User: The target is UPF0423 protein BAB2_0840 from Brucella abortus: KEIPIGKPQLLGGMEIAAVYLQPIEMEPEGMMRPAKDSDVHLEADIKAAKDNTNGFAEGDWVPYLVVSYELTHLDNGKVQKGDFMPMVANDGPHYGDNVKLDGPGKYKLKLFVSPPSANQHAHFGRHVDKETGVGPWFKPVTAEYEFVYAGTGKKGAY
The starting design is a 67-residue minibinder: RRFEVDMRFKKREGEPDEEEVEAGKEYMERLAEEMKTLDELQAAAQSLQMYMYRKGYDVIINLRERR

A model of the two together, with the target as the first chain:
């Protein structure tokens, strides 16, 4: 079951939503923290907004983004950072990561989202000609959320 | 088959490992048969590109939906 993290934000021509659920298993093996060593699977659902100028239809999944996160446990100040990976689940593609949290409590989540032009692992271009061109990519944005994690003192607490 | 996948692998240092390259190709070809939308296949492609980059490869993947 997915648990919403705050409310979706409209930034950079995108609707950026965050959720968490139980840890998941992903292939290829070895890219992501194993489920058994994780407390949650953290997801960013990033869809093109109505006002985007990059050629996407409203609601399209936006590929090749560079997404990273910062979690701050607000009771003890501990900060955790990581990178999201693209993947596909039974409800479609998303960016996500398995995360080992620092116990129950209130957390602040920052998502740092950069355009495909910043992606070092692949090239994803845009047309720039007069007939078929699209607008320049957005400048990097930061979405901020807060949520309460109740903890998983027992197996299956989700 | 609904999707066409074309891939090129280049190892940044040294010679490509034929087993790693073939495994990457088979992975994408399997998913091209299984997945329902181009977006799903693009997410898989992006994930493989990250994985292979960490193993020292630059991978170019071209995806196309057949008519």
């Amino acid at each position: 079951k997915e648990i919403p993290i705050g409310k979706p934000q409209l930034l950079g021509g995108m609707e950026i939503a965050a959720v968490y659920l139980q840890p998941i298993e992903m292939e290829p093996e070895g890219m992501m923290r194993p489920a058994k060593d994780s407390d949650v699977h953290l997801e960013a659902d990033i869809k093109a907004a109505k006002d985007n100028t990059n050629g996407f239809a409203e609601g399209d999944w936006v590929p090749y983004l560079v997404v990273s996160y910062e979690l701050t446990h607000l009771d003890n100040g501990k900060v955790q950072k990581g990178d999201f990976m693209p993947m596909v689940a039974n409800d479609g593609p998303h960016y996500g990561d398995n995360v080992k949290l620092d116990g129950p409590g209130k957390y602040k989540l920052k998502l740092f989202v950069s355009p495909p032009s910043a992606n070092q692992h692949a090239h994803f271009g845009r047309h720039v000609d007069k007939e078929t061109g699209v607008g320049p990519w957005f400048k990097p944005v930061t979405a901020e959320y807060e949520f309460v994690y109740a903890g998983t003192g027992k197996k299956g607490a989700y | 088959r609904r999707f066409e996948v074309d891939m090129r692998f280049k190892k940044r240092e040294g010679e490509p490992d034929e087993e790693e390259v073939e495994a990457g190709k088979e992975y994408m070809e399997r998913l091209a048969e299984e997945m329902k939308t181009l977006d799903e296949l693009q997410a898989a492609a992006q994930s493989l590109q990250m994985y292979m980059y960490r193993k020292g490869y630059d991978v170019i993947i071209n995806l196309r939906e057949r008519r």
How does it sit?

Expert: All structures and binding outcomes here are computed, not measured. The binder's second helix does most of the work. Ala43 lies against target Trp61, Ser47 against target Pro86, and Met50 against target Met31, Met85 and His121, while Gln46 and Gln49 hydrogen-bond to target Tyr64. From the first helix, Tyr27 and Arg30 reach target Glu27.

User: Is asparagine in place of binder Tyr27, with tyrosine in place of Arg30, expected to enhance or reduce affinity?

Expert: It is expected to reduce it slightly. Tyr27 hydrogen-bonds to the backbone of target Glu27, and Arg30 pairs with its charge. Losing that salt bridge may matter, but the candidate has no reliable modelled position.

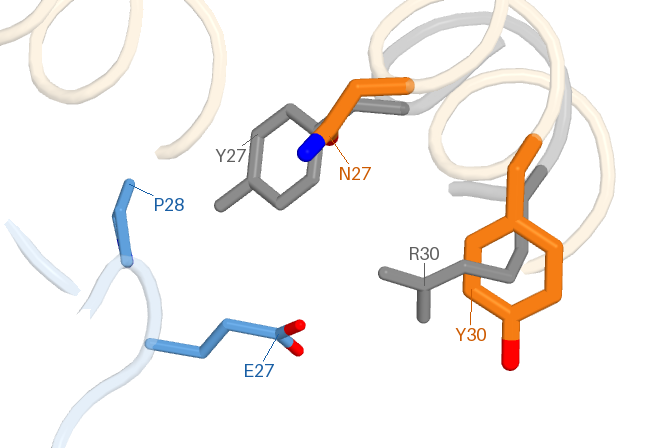
Asparagine and tyrosine in place of Tyr27 and Arg30 near target Glu27 and Pro28, with old side chains gray, new ones orange and target residues blue. The close-ups each come from a single predicted structure, whose polar contacts are dashed; the text counts only contacts that most of the models share.

User: Does tryptophan in place of Glu40, with isoleucine in place of Gln49, make a better binder?

Expert: No, a predicted worse one. Glu40 rests against target Val88, where tryptophan may be too bulky, and isoleucine cannot reproduce Gln49's side-chain hydrogen bond. The new contacts are uncertain.

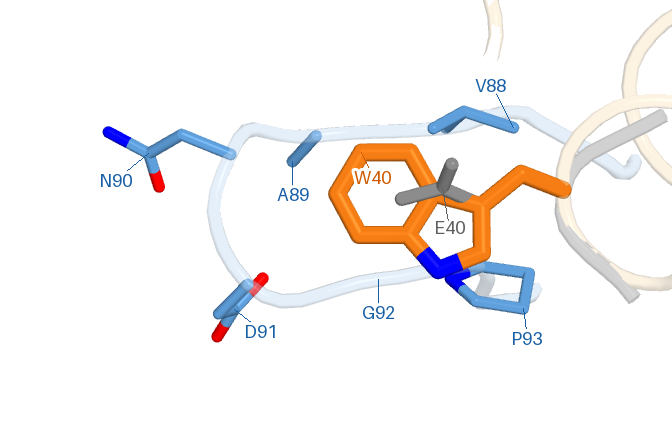
Tryptophan in place of Glu40, near target Val88 through Pro93.

User: How would glutamine in place of Asp39 and asparagine in place of Gln49 change the interaction?

Expert: They are predicted to weaken it. Asp39 only grazes target Trp61 and Pro93, while Gln49 meets target Tyr64 and Ala122. With no trustworthy placement for this candidate, the cause is unclear.

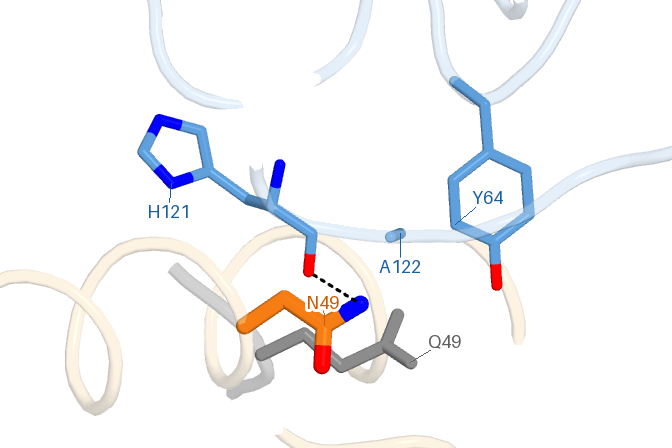
Asparagine in place of Gln49, near target Tyr64, His121 and Ala122.

User: Is binding enhanced by isoleucine in place of Tyr51?

Expert: No, predicted binding is essentially unaltered. Isoleucine keeps the contacts with target Pro28 and Met31 and adds Met85. Binder Gln42 gains target Pro63 and Tyr64, while binder Met50 loses target Met31. The ring seems dispensable, but the starting design stays.

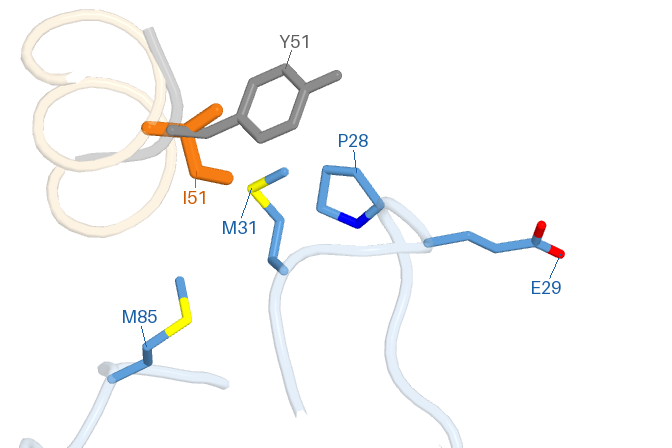
Isoleucine in place of Tyr51, near target Pro28, Met31 and Met85.

User: Should isoleucine in place of Gln46, tyrosine in place of Ser47 and histidine in place of Met50 raise or lower affinity?

Expert: They are expected to lower it. Isoleucine cannot make Gln46's hydrogen bond to the backbone of target Tyr64, tyrosine may crowd target Pro86, and histidine may suit the target's methionines poorly. No dependable arrangement emerges to distinguish these possibilities.

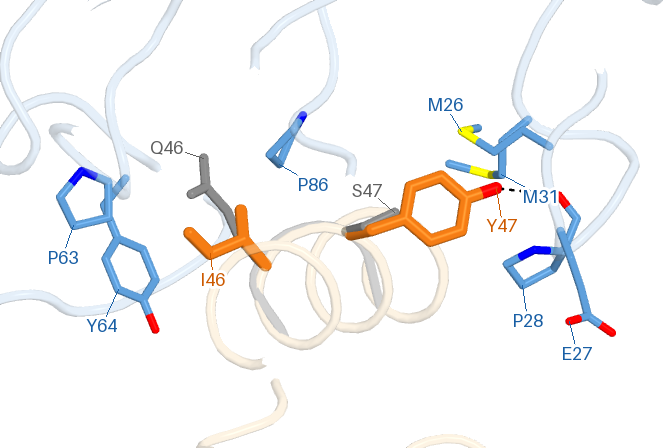
Isoleucine and tyrosine in place of Gln46 and Ser47, near target Met26, Tyr64 and Pro86.

User: Does lysine in place of Asp6, with tryptophan in place of Tyr27, improve the binder?

Expert: No, it is predicted to be about the same. Neither residue at binder position 6 holds a target contact. Trp27 still hydrogen-bonds to target Glu27 and adds Pro28. Despite extra packing elsewhere, neither replacement is kept.

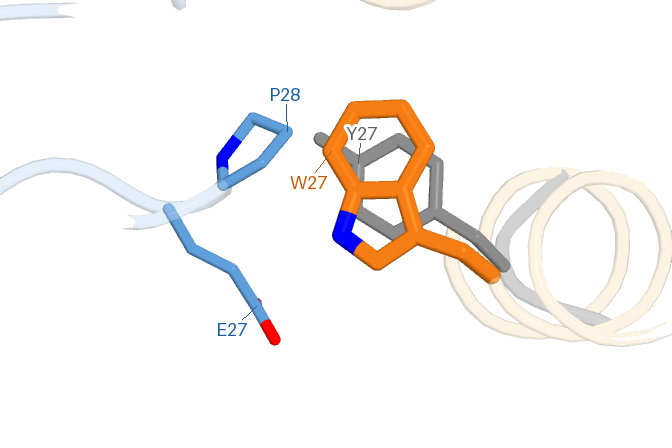
Tryptophan in place of Tyr27, near target Glu27 and Pro28.

User: How would tyrosine in place of Met50 change the interaction?

Expert: It would weaken it, by prediction. Flexible methionine fits among target Met31, Met85 and His121. A rigid ring may not, though the candidate's placement is too uncertain to show this.

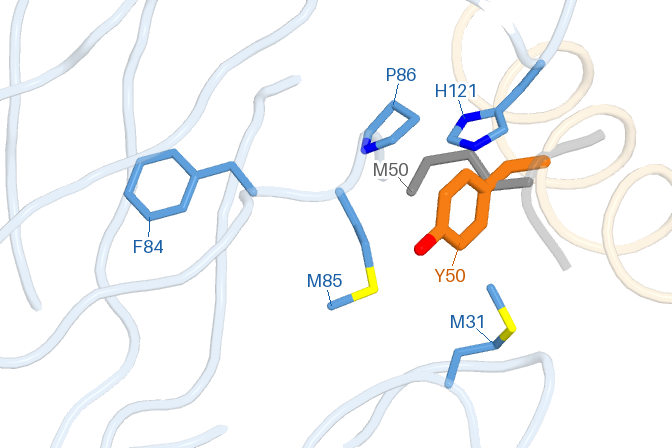
Tyrosine in place of Met50, near target Met31, Met85 and His121.

User: Is binding enhanced by leucine in place of Ser47?

Expert: Yes, predicted binding is enhanced. Serine touches only target Pro86, whereas leucine also reaches Met26, Pro28, Met31 and Met85. It probably fills a hydrophobic hollow that small, polar serine leaves open. This becomes the best design so far.

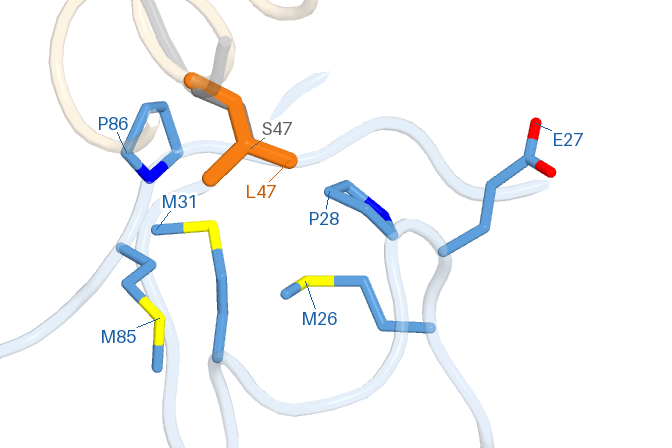
Leucine in place of Ser47, near target Met26, Pro28, Met31, Met85 and Pro86.

User: On that design, is tryptophan in place of Tyr27 expected to enhance or reduce affinity?

Expert: It is expected to do neither. Tryptophan trades packing against target Glu27 for a hydrogen bond and picks up target Pro28, which binder Leu47 loses. These shifts may cancel, and tyrosine stays.

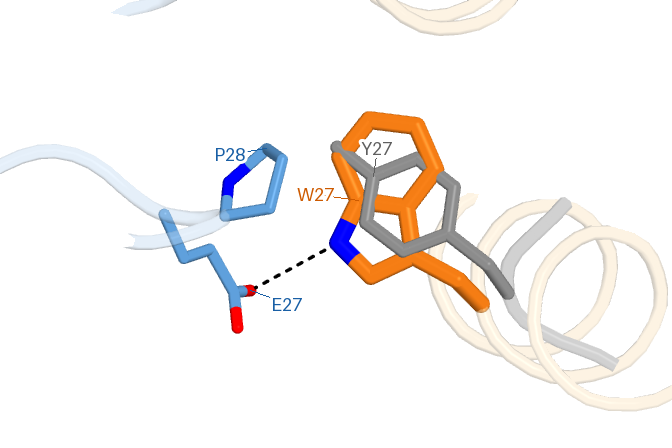
Tryptophan in place of Tyr27, beside target Glu27 and Pro28.

User: Does tryptophan in place of Glu40, with isoleucine in place of Ala43, make a better binder?

Expert: No, it is predicted to be far worse. The originals lie against target Val88 and Trp61, respectively. Larger side chains might push the helix away, but no reliable bound structure confirms that.

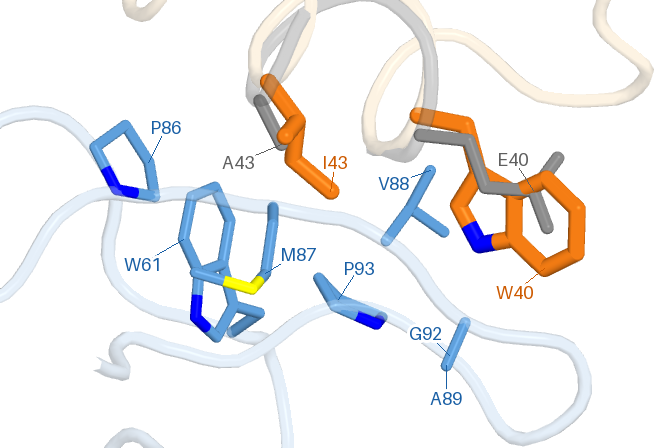
Tryptophan and isoleucine in place of Glu40 and Ala43, near target Trp61, Val88 and Pro93.

User: How would leucine in place of Ala45 change the interaction?

Expert: It is predicted to weaken it. Alanine brushes target Tyr64, while leucine finds no lasting partner. Binder Gln49 and Arg54 gain contacts, but Tyr27 and Arg30 lose target Glu27, and binder Met35 loses target Val88, suggesting that the binder shifts.

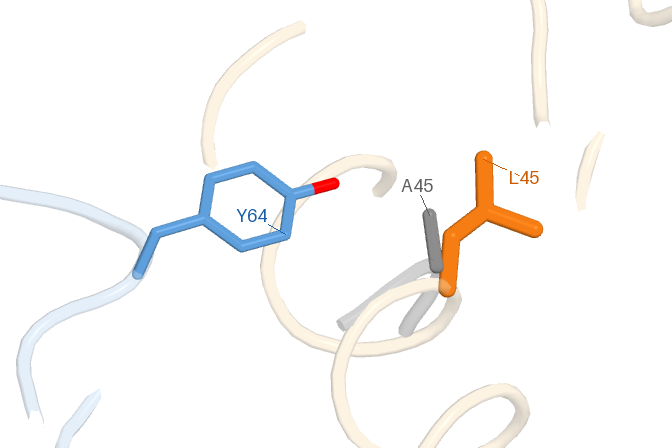
Leucine in place of Ala45, near target Tyr64.

User: Is binding enhanced by alanine in place of Leu47, with asparagine in place of Gln49?

Expert: No, predicted binding is greatly diminished. Alanine probably leaves leucine's hollow empty, although the new contacts are unresolved and asparagine's share cannot be separated.

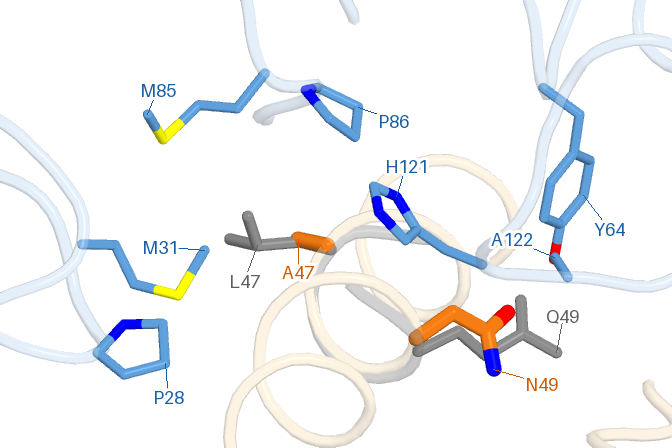
Alanine and asparagine in place of Leu47 and Gln49, near target Met31, Tyr64, Met85 and Pro86.

User: Should tryptophan in place of Tyr27, methionine in place of Gln42 and asparagine in place of Gln49 raise or lower affinity?

Expert: They are expected to raise it greatly. Trp27 lies against target Pro28 instead of Glu27. Met42 keeps target Pro63 but releases Tyr64. Asn49 retains the hydrogen bond to target Tyr64 and adds His121, while binder Gln46 gains hydrogen bonds to target Tyr64 and Tyr95. The helix may seat better, but no single replacement can take the credit. All three join Leu47 in the best design so far.

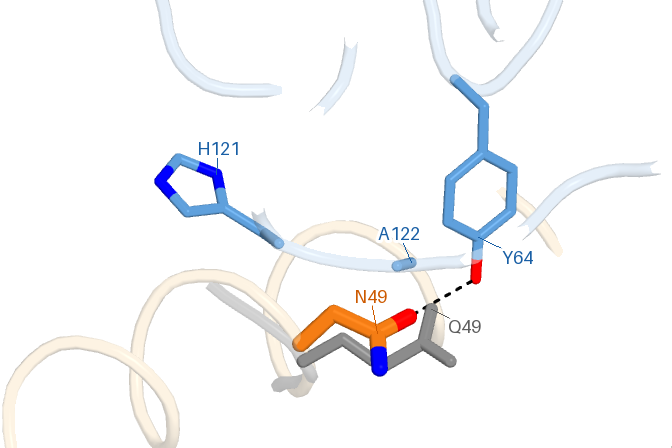
Asparagine in place of Gln49, beside target Tyr64, His121 and Ala122.

User: Does glutamine in place of both Asp39 and Ala44 make a better binder?

Expert: Yes, a slightly better one in the predictions. Asp39 rests against target Trp61 in the best design so far, and Gln39 only skims it. Gln44 reaches target Val88, whereas alanine has no steady partner. That gain may outweigh the loss, and both are kept.

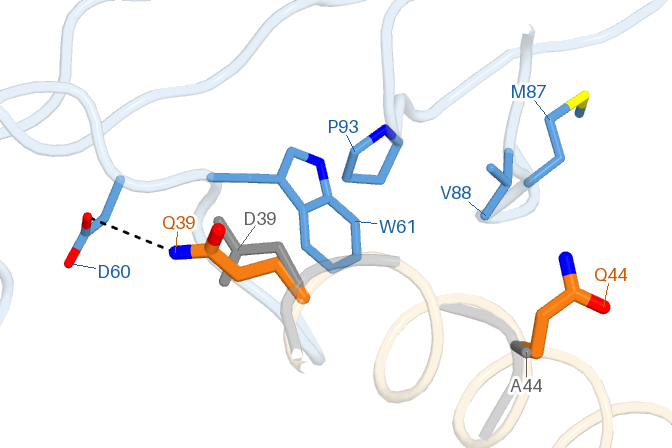
Glutamine in place of Asp39 and Ala44, near target Asp60, Trp61, Val88 and Pro93.

User: Which design is best overall?

Expert: This one, predicted to bind far better than the start: RRFEVDMRFKKREGEPDEEEVEAGKEWMERLAEEMKTLQELMAQAQLLNMYMYRKGYDVIINLRERR
It carries Trp27, Gln39, Met42, Gln44, Leu47 and Asn49, and its interface is confidently modelled.

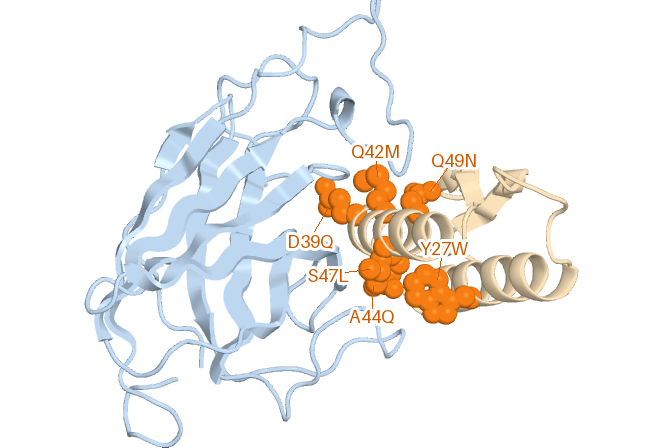
The final complex, with the target pale blue, the binder pale orange and side chains that differ from the start as orange spheres.

User: What does this target want from a binder?

Expert: The predictions favor a helix that presents hydrophobic side chains to the target's methionines and prolines: leucine at binder position 47, methionine at 50, and tyrosine or isoleucine at 51. Alongside, they favor the amides Gln46 and Asn49 bonding to target Tyr64, though Asn49 features in a gain only together with Trp27 and Met42. At the edges, binder Arg30 pairs with target Glu27, and binder Met35, Glu40 and Gln44 cover target Val88.

They disfavor tyrosine at binder position 50 and leucine at 45. On the evidence of combined replacements only, they also disfavor enlarging positions 40 and 43, shrinking Leu47 or giving up Gln46's amide.